Student: The site on ribosomal protein bL21 is mostly strand, with greasy side chains lying among polar and charged ones. How does a nanobody cover the first kind while still satisfying the second? Here are the sequences, each numbered consecutively, without antibody numbering.

Target: MYAIVRSGGRQHKVAVGDVLEIDKVAAEAGSELRLQPLLLVDGESVTSDLDSLSKVSVTAEVIAETKGPKIRILKFKNKTGYRKRQGHRQRHTQVKVTGIES

Starting nanobody: EVQLQASGGGFVQPGGSLRLSCAASGATSNPILSGWFRQAPGKEREFVSAIDWGDTPTHYYADSVKGRFTISRDNSKNTVYLQMNSLRAEDTATYYCAWFEARGKYDIYLYWGQGTQVTVSS

Modelled complex:
């Protein structure tokens, strides 16, 4: 059994026990999150209609805040002409999927 | 970037048959799941059928189409097919193919085709 969930404009395939990174959310370690289900696949069954999905609960526990890969952003200053390099790392929230209940 | 081309729709009398196909281009890997959803005017999009891309695929059907529709795939052509038999007026809808592409261990991208019209009428 697995679900397709949406978090922060991204979609993830999740099953109970999975540990994954989602886009950062304001939540402390140990707190519970509910992830929005888009699709539930269970045995030979697929659930996708809004009424049935409203009864589906995908729960996860927050583990930590993490940083994604470092990326380089190349910027040019107007008028004065200087090139500037800027490092950036996207913040993520690491979660453990604790339940998928329908 | 995956682009989906859906085809095979048309007008058919009740009891007739149609075969839909959805060809994917630009895919860099096999999807985890692909299939068909449909939407009739004034209704929400609903699941019709799907197939996983494993070596021994699971075939999924909505209860309303079981026994009448058969989903299949051709991996060499990156194409999924829906054979629709014993068509009924309530099967009238725009049929959209869906493609769930894996972009890492847990990340997926969902792509939709433009739809193909199926009309079942006397």

Tutor: The nanobody begins with CDR3 hydrogen-bonded along a target strand, while framework residues F47 and Y60 rest against the target's V46. All structures and binding effects here are a model's predictions, presumably reasonable but never measured.

Student: Take the binder edits R103P and I108V, both in CDR3. R103 has no steady partner, while I108 touches the target's I4, Q11 and H12 and pairs backbones with Q11. What happens to complex formation?

Tutor: It is predicted to be disfavoured, so the starting design remains the incumbent, our best so far. V108 keeps those contacts and adds the target's K13, and P103 stays unengaged. The contacts don't explain the decline.

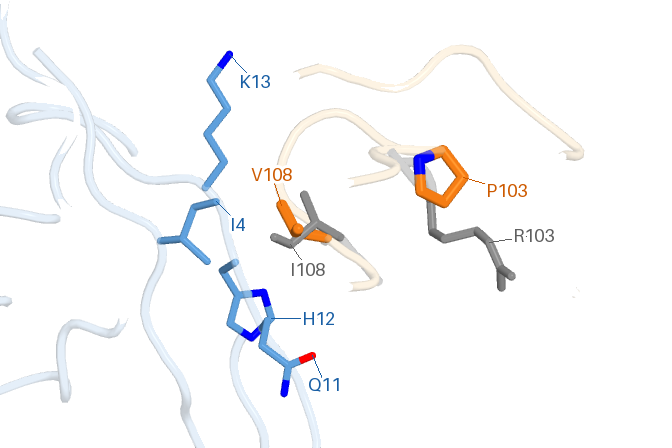
I108V and R103P with target I4, Q11, H12 and K13; old side chains are gray, new ones orange and target residues blue. Only one of the repeated predictions is pictured each time, with dashes for its possible hydrogen bonds; the description keeps to bonds found in a majority of the models.

Student: Is T58E with Y106S an improvement or a regression? T58, in CDR2, grazes target G43 and E44. Y106, in CDR3, pairs backbones with target K13 and lies against D18, V19 and L20.

Tutor: A large predicted regression, with no reliable binding arrangement. Serine probably leaves the ring's patch uncovered, and glutamate might be repelled by the target's E44.

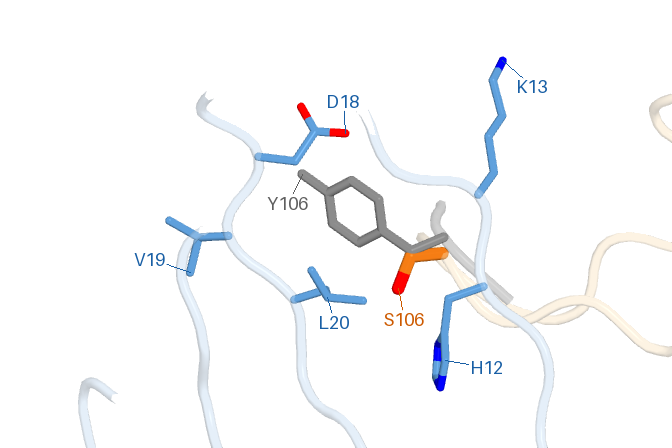
Y106S with target H12, K13, D18, V19 and L20.

Student: Y106E replaces the same ring, and D107K replaces an aspartate that forms a salt bridge with target R10 and a hydrogen bond with H12. Is this mutant a stronger binder?

Tutor: No, it is predicted to be far weaker, and its placement is uncertain. Both edits plausibly bring like charges together: glutamate near the target's D18, lysine near its R10.

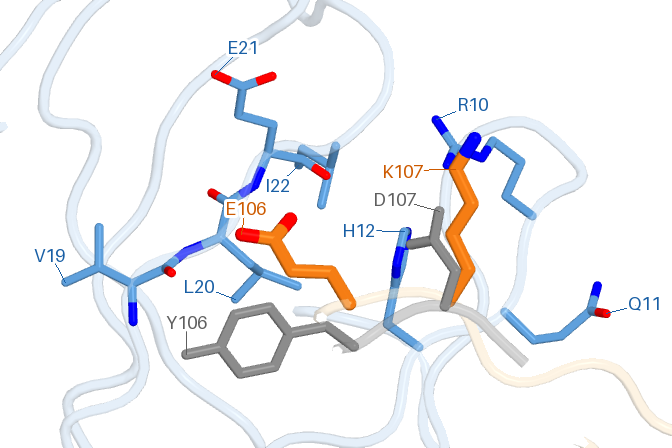
Y106E and D107K, laid onto the incumbent's pose, with target R10, H12, V19 and L20.

Student: Suppose Y106F and D107F are introduced at those two contact points. What happens to binding?

Tutor: It is expected to weaken sharply, with no settled pose. Phenylalanine keeps the ring at 106 but cannot replace the aspartate's polar bonds at 107. We therefore can't tell whether the tyrosine hydroxyl matters.

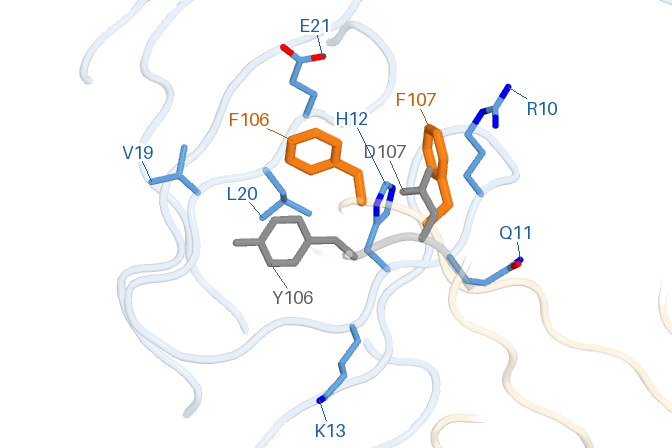
Y106F and D107F with target R10, H12, K13, V19 and L20.

Student: What about complex formation when Y106E accompanies L33I? L33, in CDR1, only brushes target Y2 and L39.

Tutor: It is predicted to be strongly disfavoured, and no convincing complex forms. I suspect the charge replacing a ring beside the target's V19 and L20, although isoleucine's different branching could contribute.

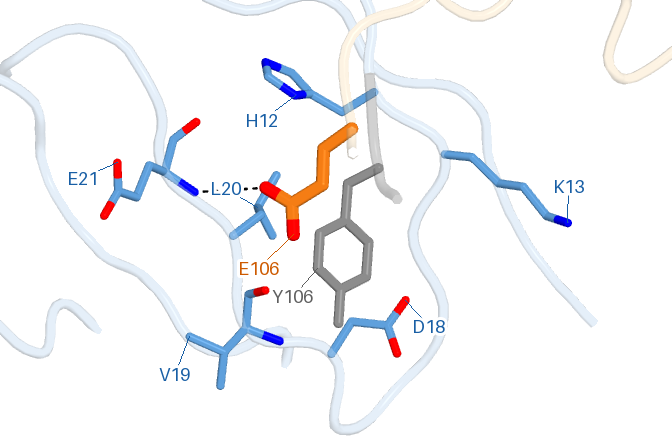
Y106E with target K13, D18, V19 and L20.

Student: E101L changes a CDR3 residue with no lasting target contact, and I108F changes the one against target I4, Q11 and H12. Improvement or regression?

Tutor: A severe regression in the prediction, leaving the pose unresolved. A rigid ring may be too bulky where the two backbones must approach, though E101L is not cleared.

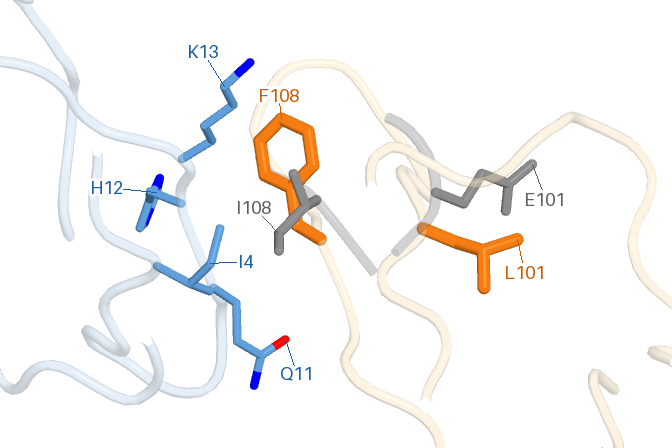
I108F and E101L with target I4, Q11, H12 and K13.

Student: I32M alters a CDR1 residue touching target K13, and Y106L alters the ring over D18, V19 and L20. Stronger?

Tutor: No, much weaker by prediction, with no dependable pose. Leucine is hydrophobic but lacks the broad, flat face of tyrosine, which may matter here. The methionine's share is unknown.

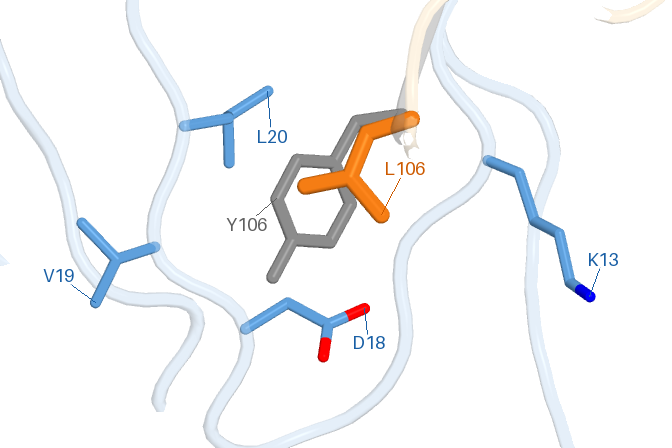
Y106L with target K13, D18, V19 and L20.

Student: Suppose I108V, beside target I4, Q11 and H12, is combined with L110D. L110, also in CDR3, just skims target Q11.

Tutor: Predicted binding improves, and this mutant becomes the incumbent. D110 hydrogen-bonds to the target's Q11, while V108 keeps the backbone pairing and touches Q11 and K13. The binder's Y106 also gains a hydrogen bond to the backbone of target V19. Aspartate probably suits the glutamine amide better than leucine does, but neither edit appears alone.

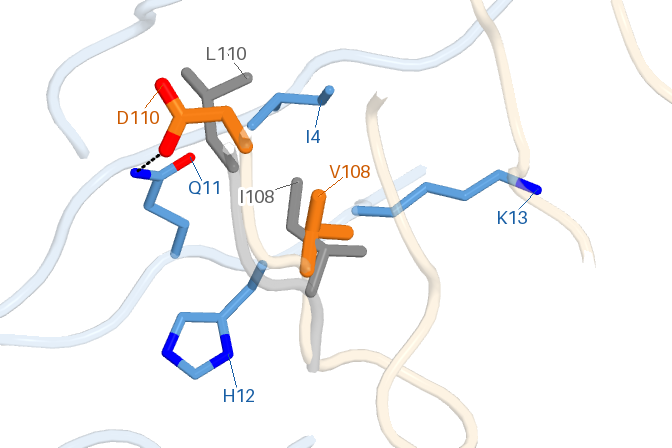
I108V and L110D with target I4, Q11, H12 and K13.

Student: On that incumbent, how do L33F and T58N affect complex formation? L33 lightly touches target Y2, L39 and V41, and T58 grazes G43.

Tutor: It is predicted to be disfavoured, so both are dropped. F33 settles against the target's L39, but N58 has no steady partner and the binder's Y60 loses contact with target S45. Perhaps the larger ring nudges the framework away.

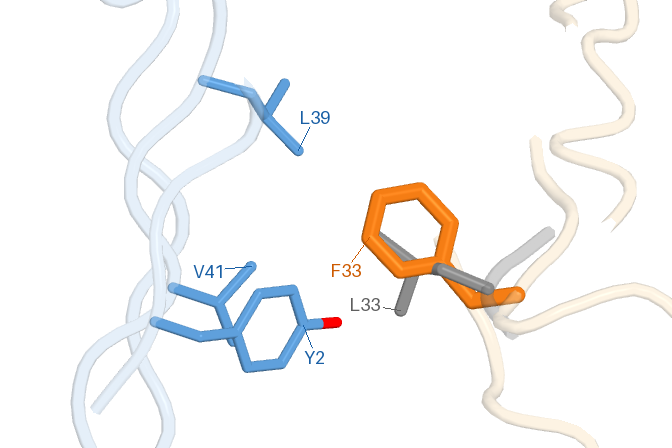
L33F with target Y2, L39 and V41.

Student: In CDR3, F100Y changes a ring lying against target I4 and L39, and A102M changes a residue with no regular contact. Improvement or regression?

Tutor: A predicted improvement, and the incumbent takes both edits. Y100 keeps the same hydrophobic partners, and M102 reaches the target's K13. Methionine may lie along the hydrocarbon stem of that lysine, beyond alanine's reach, though the hydroxyl at 100 could also help.

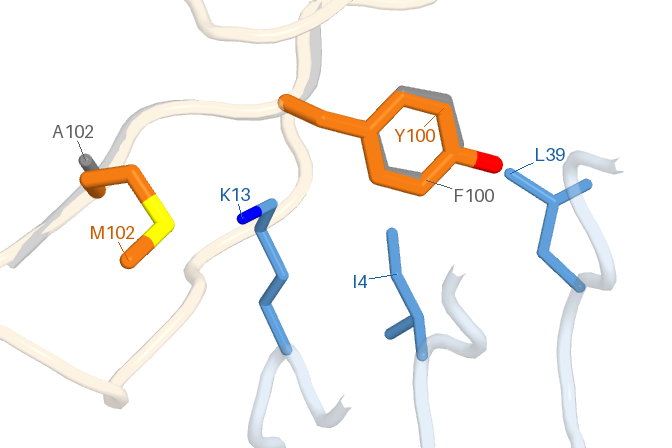
F100Y and A102M with target I4, K13 and L39.

Student: Is V108F with D110L stronger? V108 now touches target I4, Q11, H12 and K13, and D110 hydrogen-bonds to Q11.

Tutor: No, the prediction is far weaker binding without a trustworthy pose. Leucine cannot make that hydrogen bond, but the starting design docks with L110, so crowding by the ring is the likelier cause.

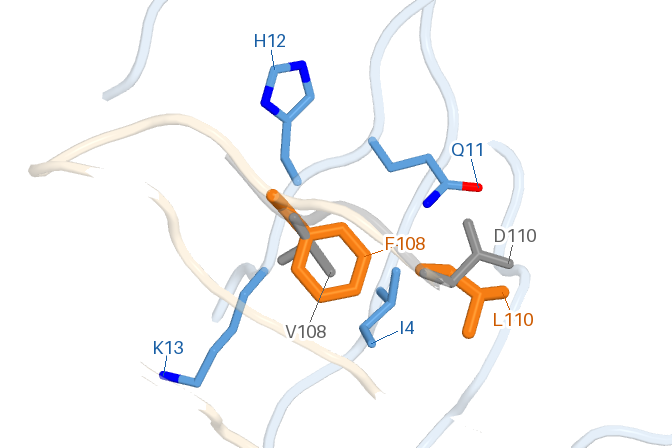
V108F and D110L, laid onto the incumbent's pose, with target I4, Q11, H12 and K13.

Student: Suppose we introduce L33Y, at the light contact with target Y2, L39 and V41, and D107N, at the bonds to R10 and H12.

Tutor: Binding is expected to fall steeply, with no clear docking. Asparagine keeps aspartate's shape but loses the charge that attracts R10. Tyrosine might also crowd position 33.

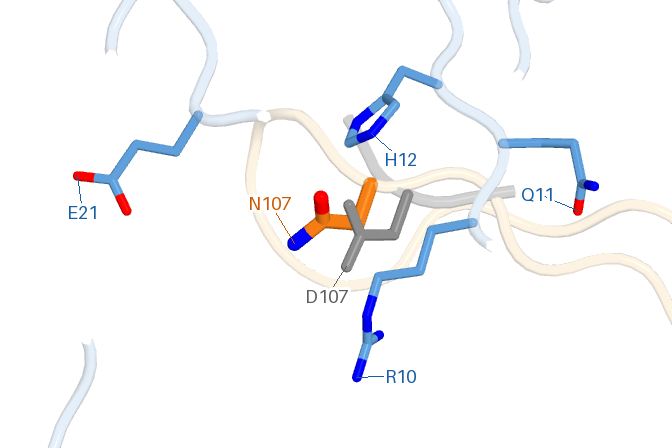
D107N with target R10, Q11, H12 and E21.

Student: L33R changes that same leucine, and Y109F changes a CDR3 residue that only skims target Q11. What of complex formation?

Tutor: It is predicted to be heavily disfavoured, with the nanobody's position in doubt. Arginine would put a charge beside the target's greasy L39 and V41, which seems costlier than losing a peripheral hydroxyl.

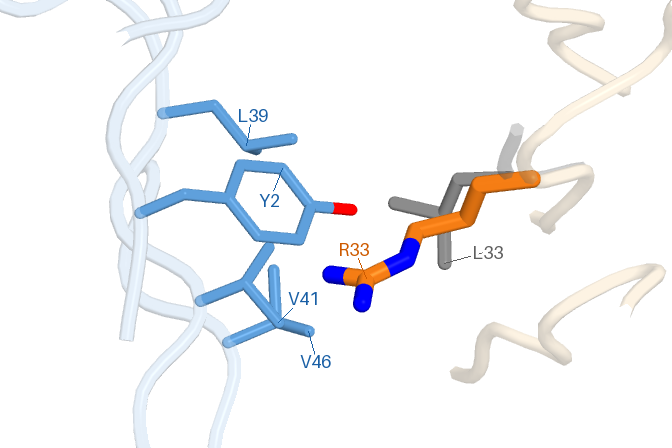
L33R, laid onto the incumbent's pose, with target Y2, L39, V41 and V46.

Student: R103P and Y109E replace an arginine without a steady partner and the tyrosine skimming target Q11. Improvement or regression?

Tutor: The predictions call it an improvement, and both edits join the incumbent. P103 is still unengaged, E109 still only skims Q11, and the binder's I32 loses contact with target K13, so the contacts offer no explanation. Proline might stiffen the loop, or a more negative CDR3 might suit this basic strand. Yet R103P also belongs to an earlier losing mutant, so its value may depend on context.

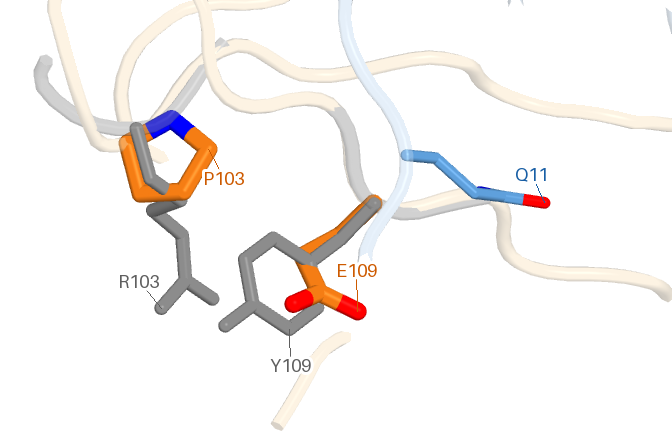
Y109E and R103P with target Q11.

Student: Is L33W with Y106L stronger? L33 still brushes target Y2, L39 and V41. Y106 pairs with K13, covers D18, V19 and L20, and bonds to the V19 backbone.

Tutor: No, it is modelled as far weaker, and no pose stands out. Leucine again gives up the aromatic face and hydroxyl, while tryptophan may be too large for position 33.

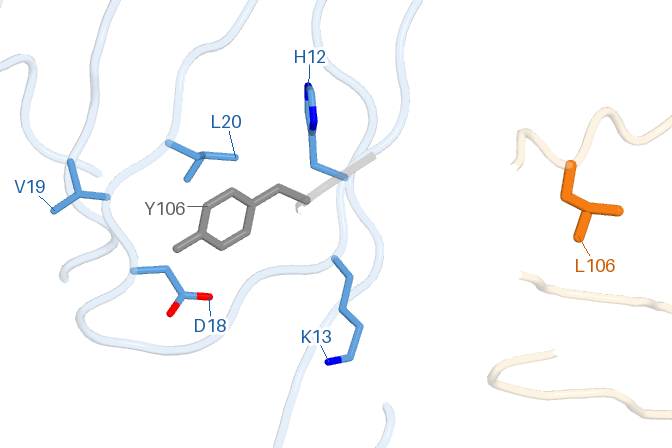
Y106L, laid onto the incumbent's pose, with target H12, K13, D18, V19 and L20.

Student: Suppose T58I changes the residue grazing target G43, and V108I the one against I4, Q11, H12 and K13.

Tutor: Predicted binding weakens greatly, and the pose becomes unreliable. Isoleucine at 108 docks in the starting design, so it is not inherently unacceptable. Either the edited loop now needs valine, or position 58 needs threonine; the contacts can't say.

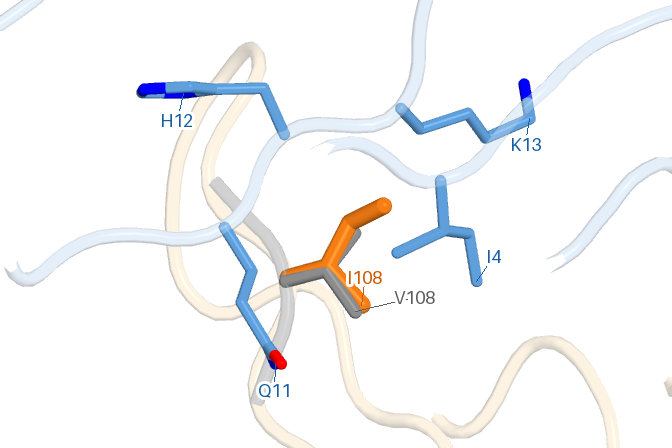
V108I, laid onto the incumbent's pose, with target I4, Q11, H12 and K13.

Student: How does complex formation respond to Y106L and V108L, at the residues pairing backbones with target K13 and Q11?

Tutor: It is predicted to be strongly disfavoured, with no credible arrangement. Besides losing the ring, this mutant loses valine's beta-branching, which generally favours an extended strand. Both could loosen the pairing.

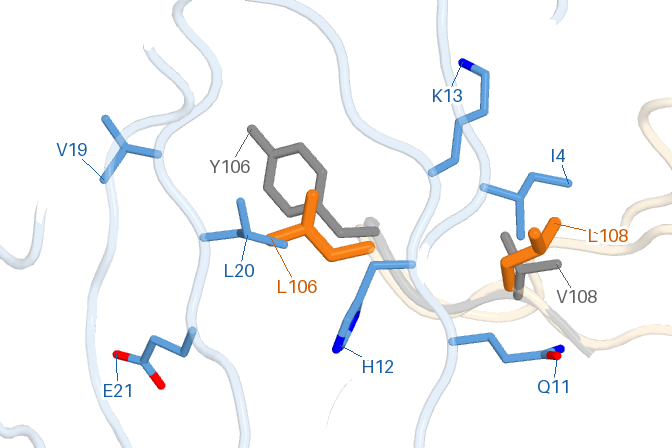
V108L and Y106L, laid onto the incumbent's pose, with target I4, Q11, K13, V19 and L20.

Student: D107G changes the aspartate, now bonded just to target H12, and V108F changes its neighbour against I4 and Q11 through K13. Improvement or regression?

Tutor: A large computed regression, without a well-defined complex. Glycine removes a hydrogen bond and adds flexibility, while phenylalanine probably crowds the strand as before.

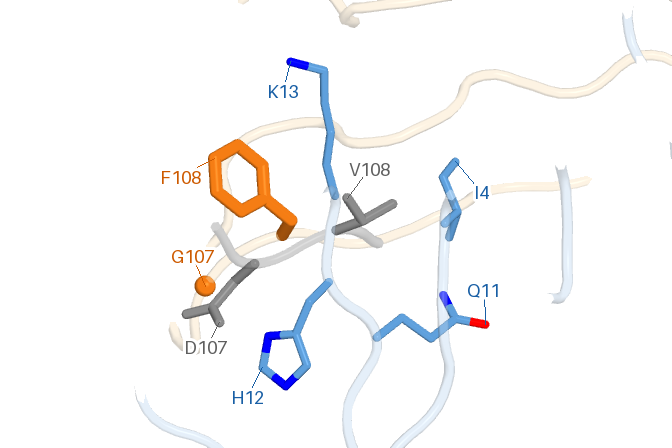
V108F and D107G, laid onto the incumbent's pose, with target I4, Q11, H12 and K13.

Student: G54K in CDR2 and E101D in CDR3 both change residues without steady target contacts. Stronger?

Tutor: No, it is predicted to bind about as well, and the incumbent stays. Neither new residue engages the target, which probably explains the tie. Binder F37 loses contact with target S48, and Y106 and V108 each lose a hydrogen bond, at no evident cost.

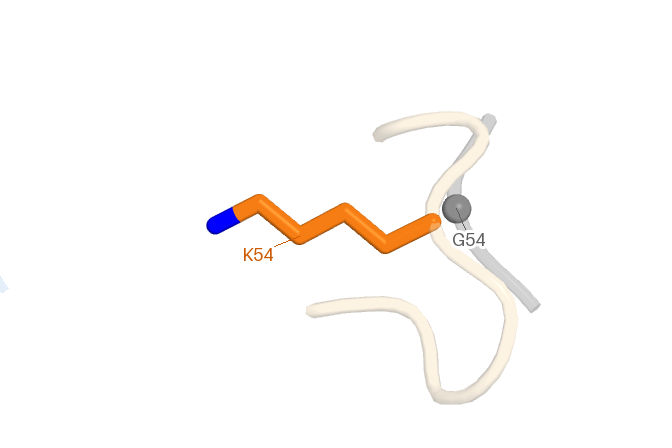
G54K, with no target residue close enough to be drawn.

Student: Which design is best overall?

Tutor: The one carrying F100Y, A102M, R103P, I108V, Y109E and L110D. It is predicted to bind far better than the start, with a confidently modelled interface.

Its sequence: EVQLQASGGGFVQPGGSLRLSCAASGATSNPILSGWFRQAPGKEREFVSAIDWGDTPTHYYADSVKGRFTISRDNSKNTVYLQMNSLRAEDTATYYCAWYEMPGKYDVEDYWGQGTQVTVSS

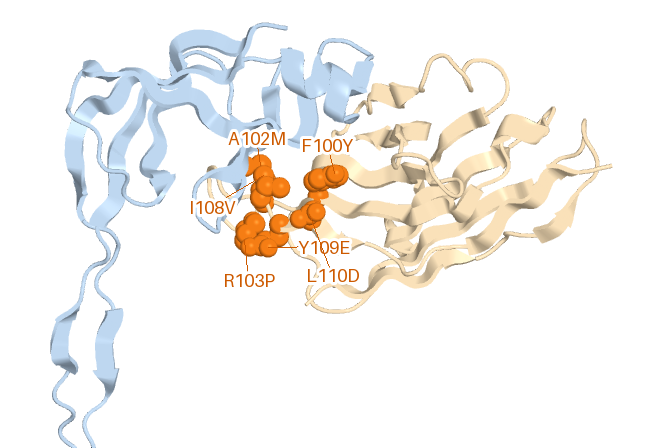
The whole final complex, with the target pale blue, the binder pale orange and side chains that differ from the start as orange spheres.

Student: So what does this target want from a binder?

Tutor: The predictions favour a CDR3 that pairs backbones with the target's Q11 and K13 and matches each side chain to its neighbours. That means tyrosine at binder position 106 over target D18, V19 and L20, aspartate at 107 for H12, and compact valine at 108 beside I4. Around that core they favour a ring at 100 against I4 and L39, methionine at 102 along K13, and aspartate at 110 for Q11. Proline at 103 with glutamate at 109 is favoured for less clear reasons.

The binder's F37, E44, F47 and Y60 form a second patch on the target's stretch from V41 to L50, though no edit tests them. The predictions argue against replacing Y106 or D107, putting a ring at 108, or placing bulk or charge at 33, and they give no reason to change T58. Since every edit comes in a pair, the firmest warnings are those that recur with different partners.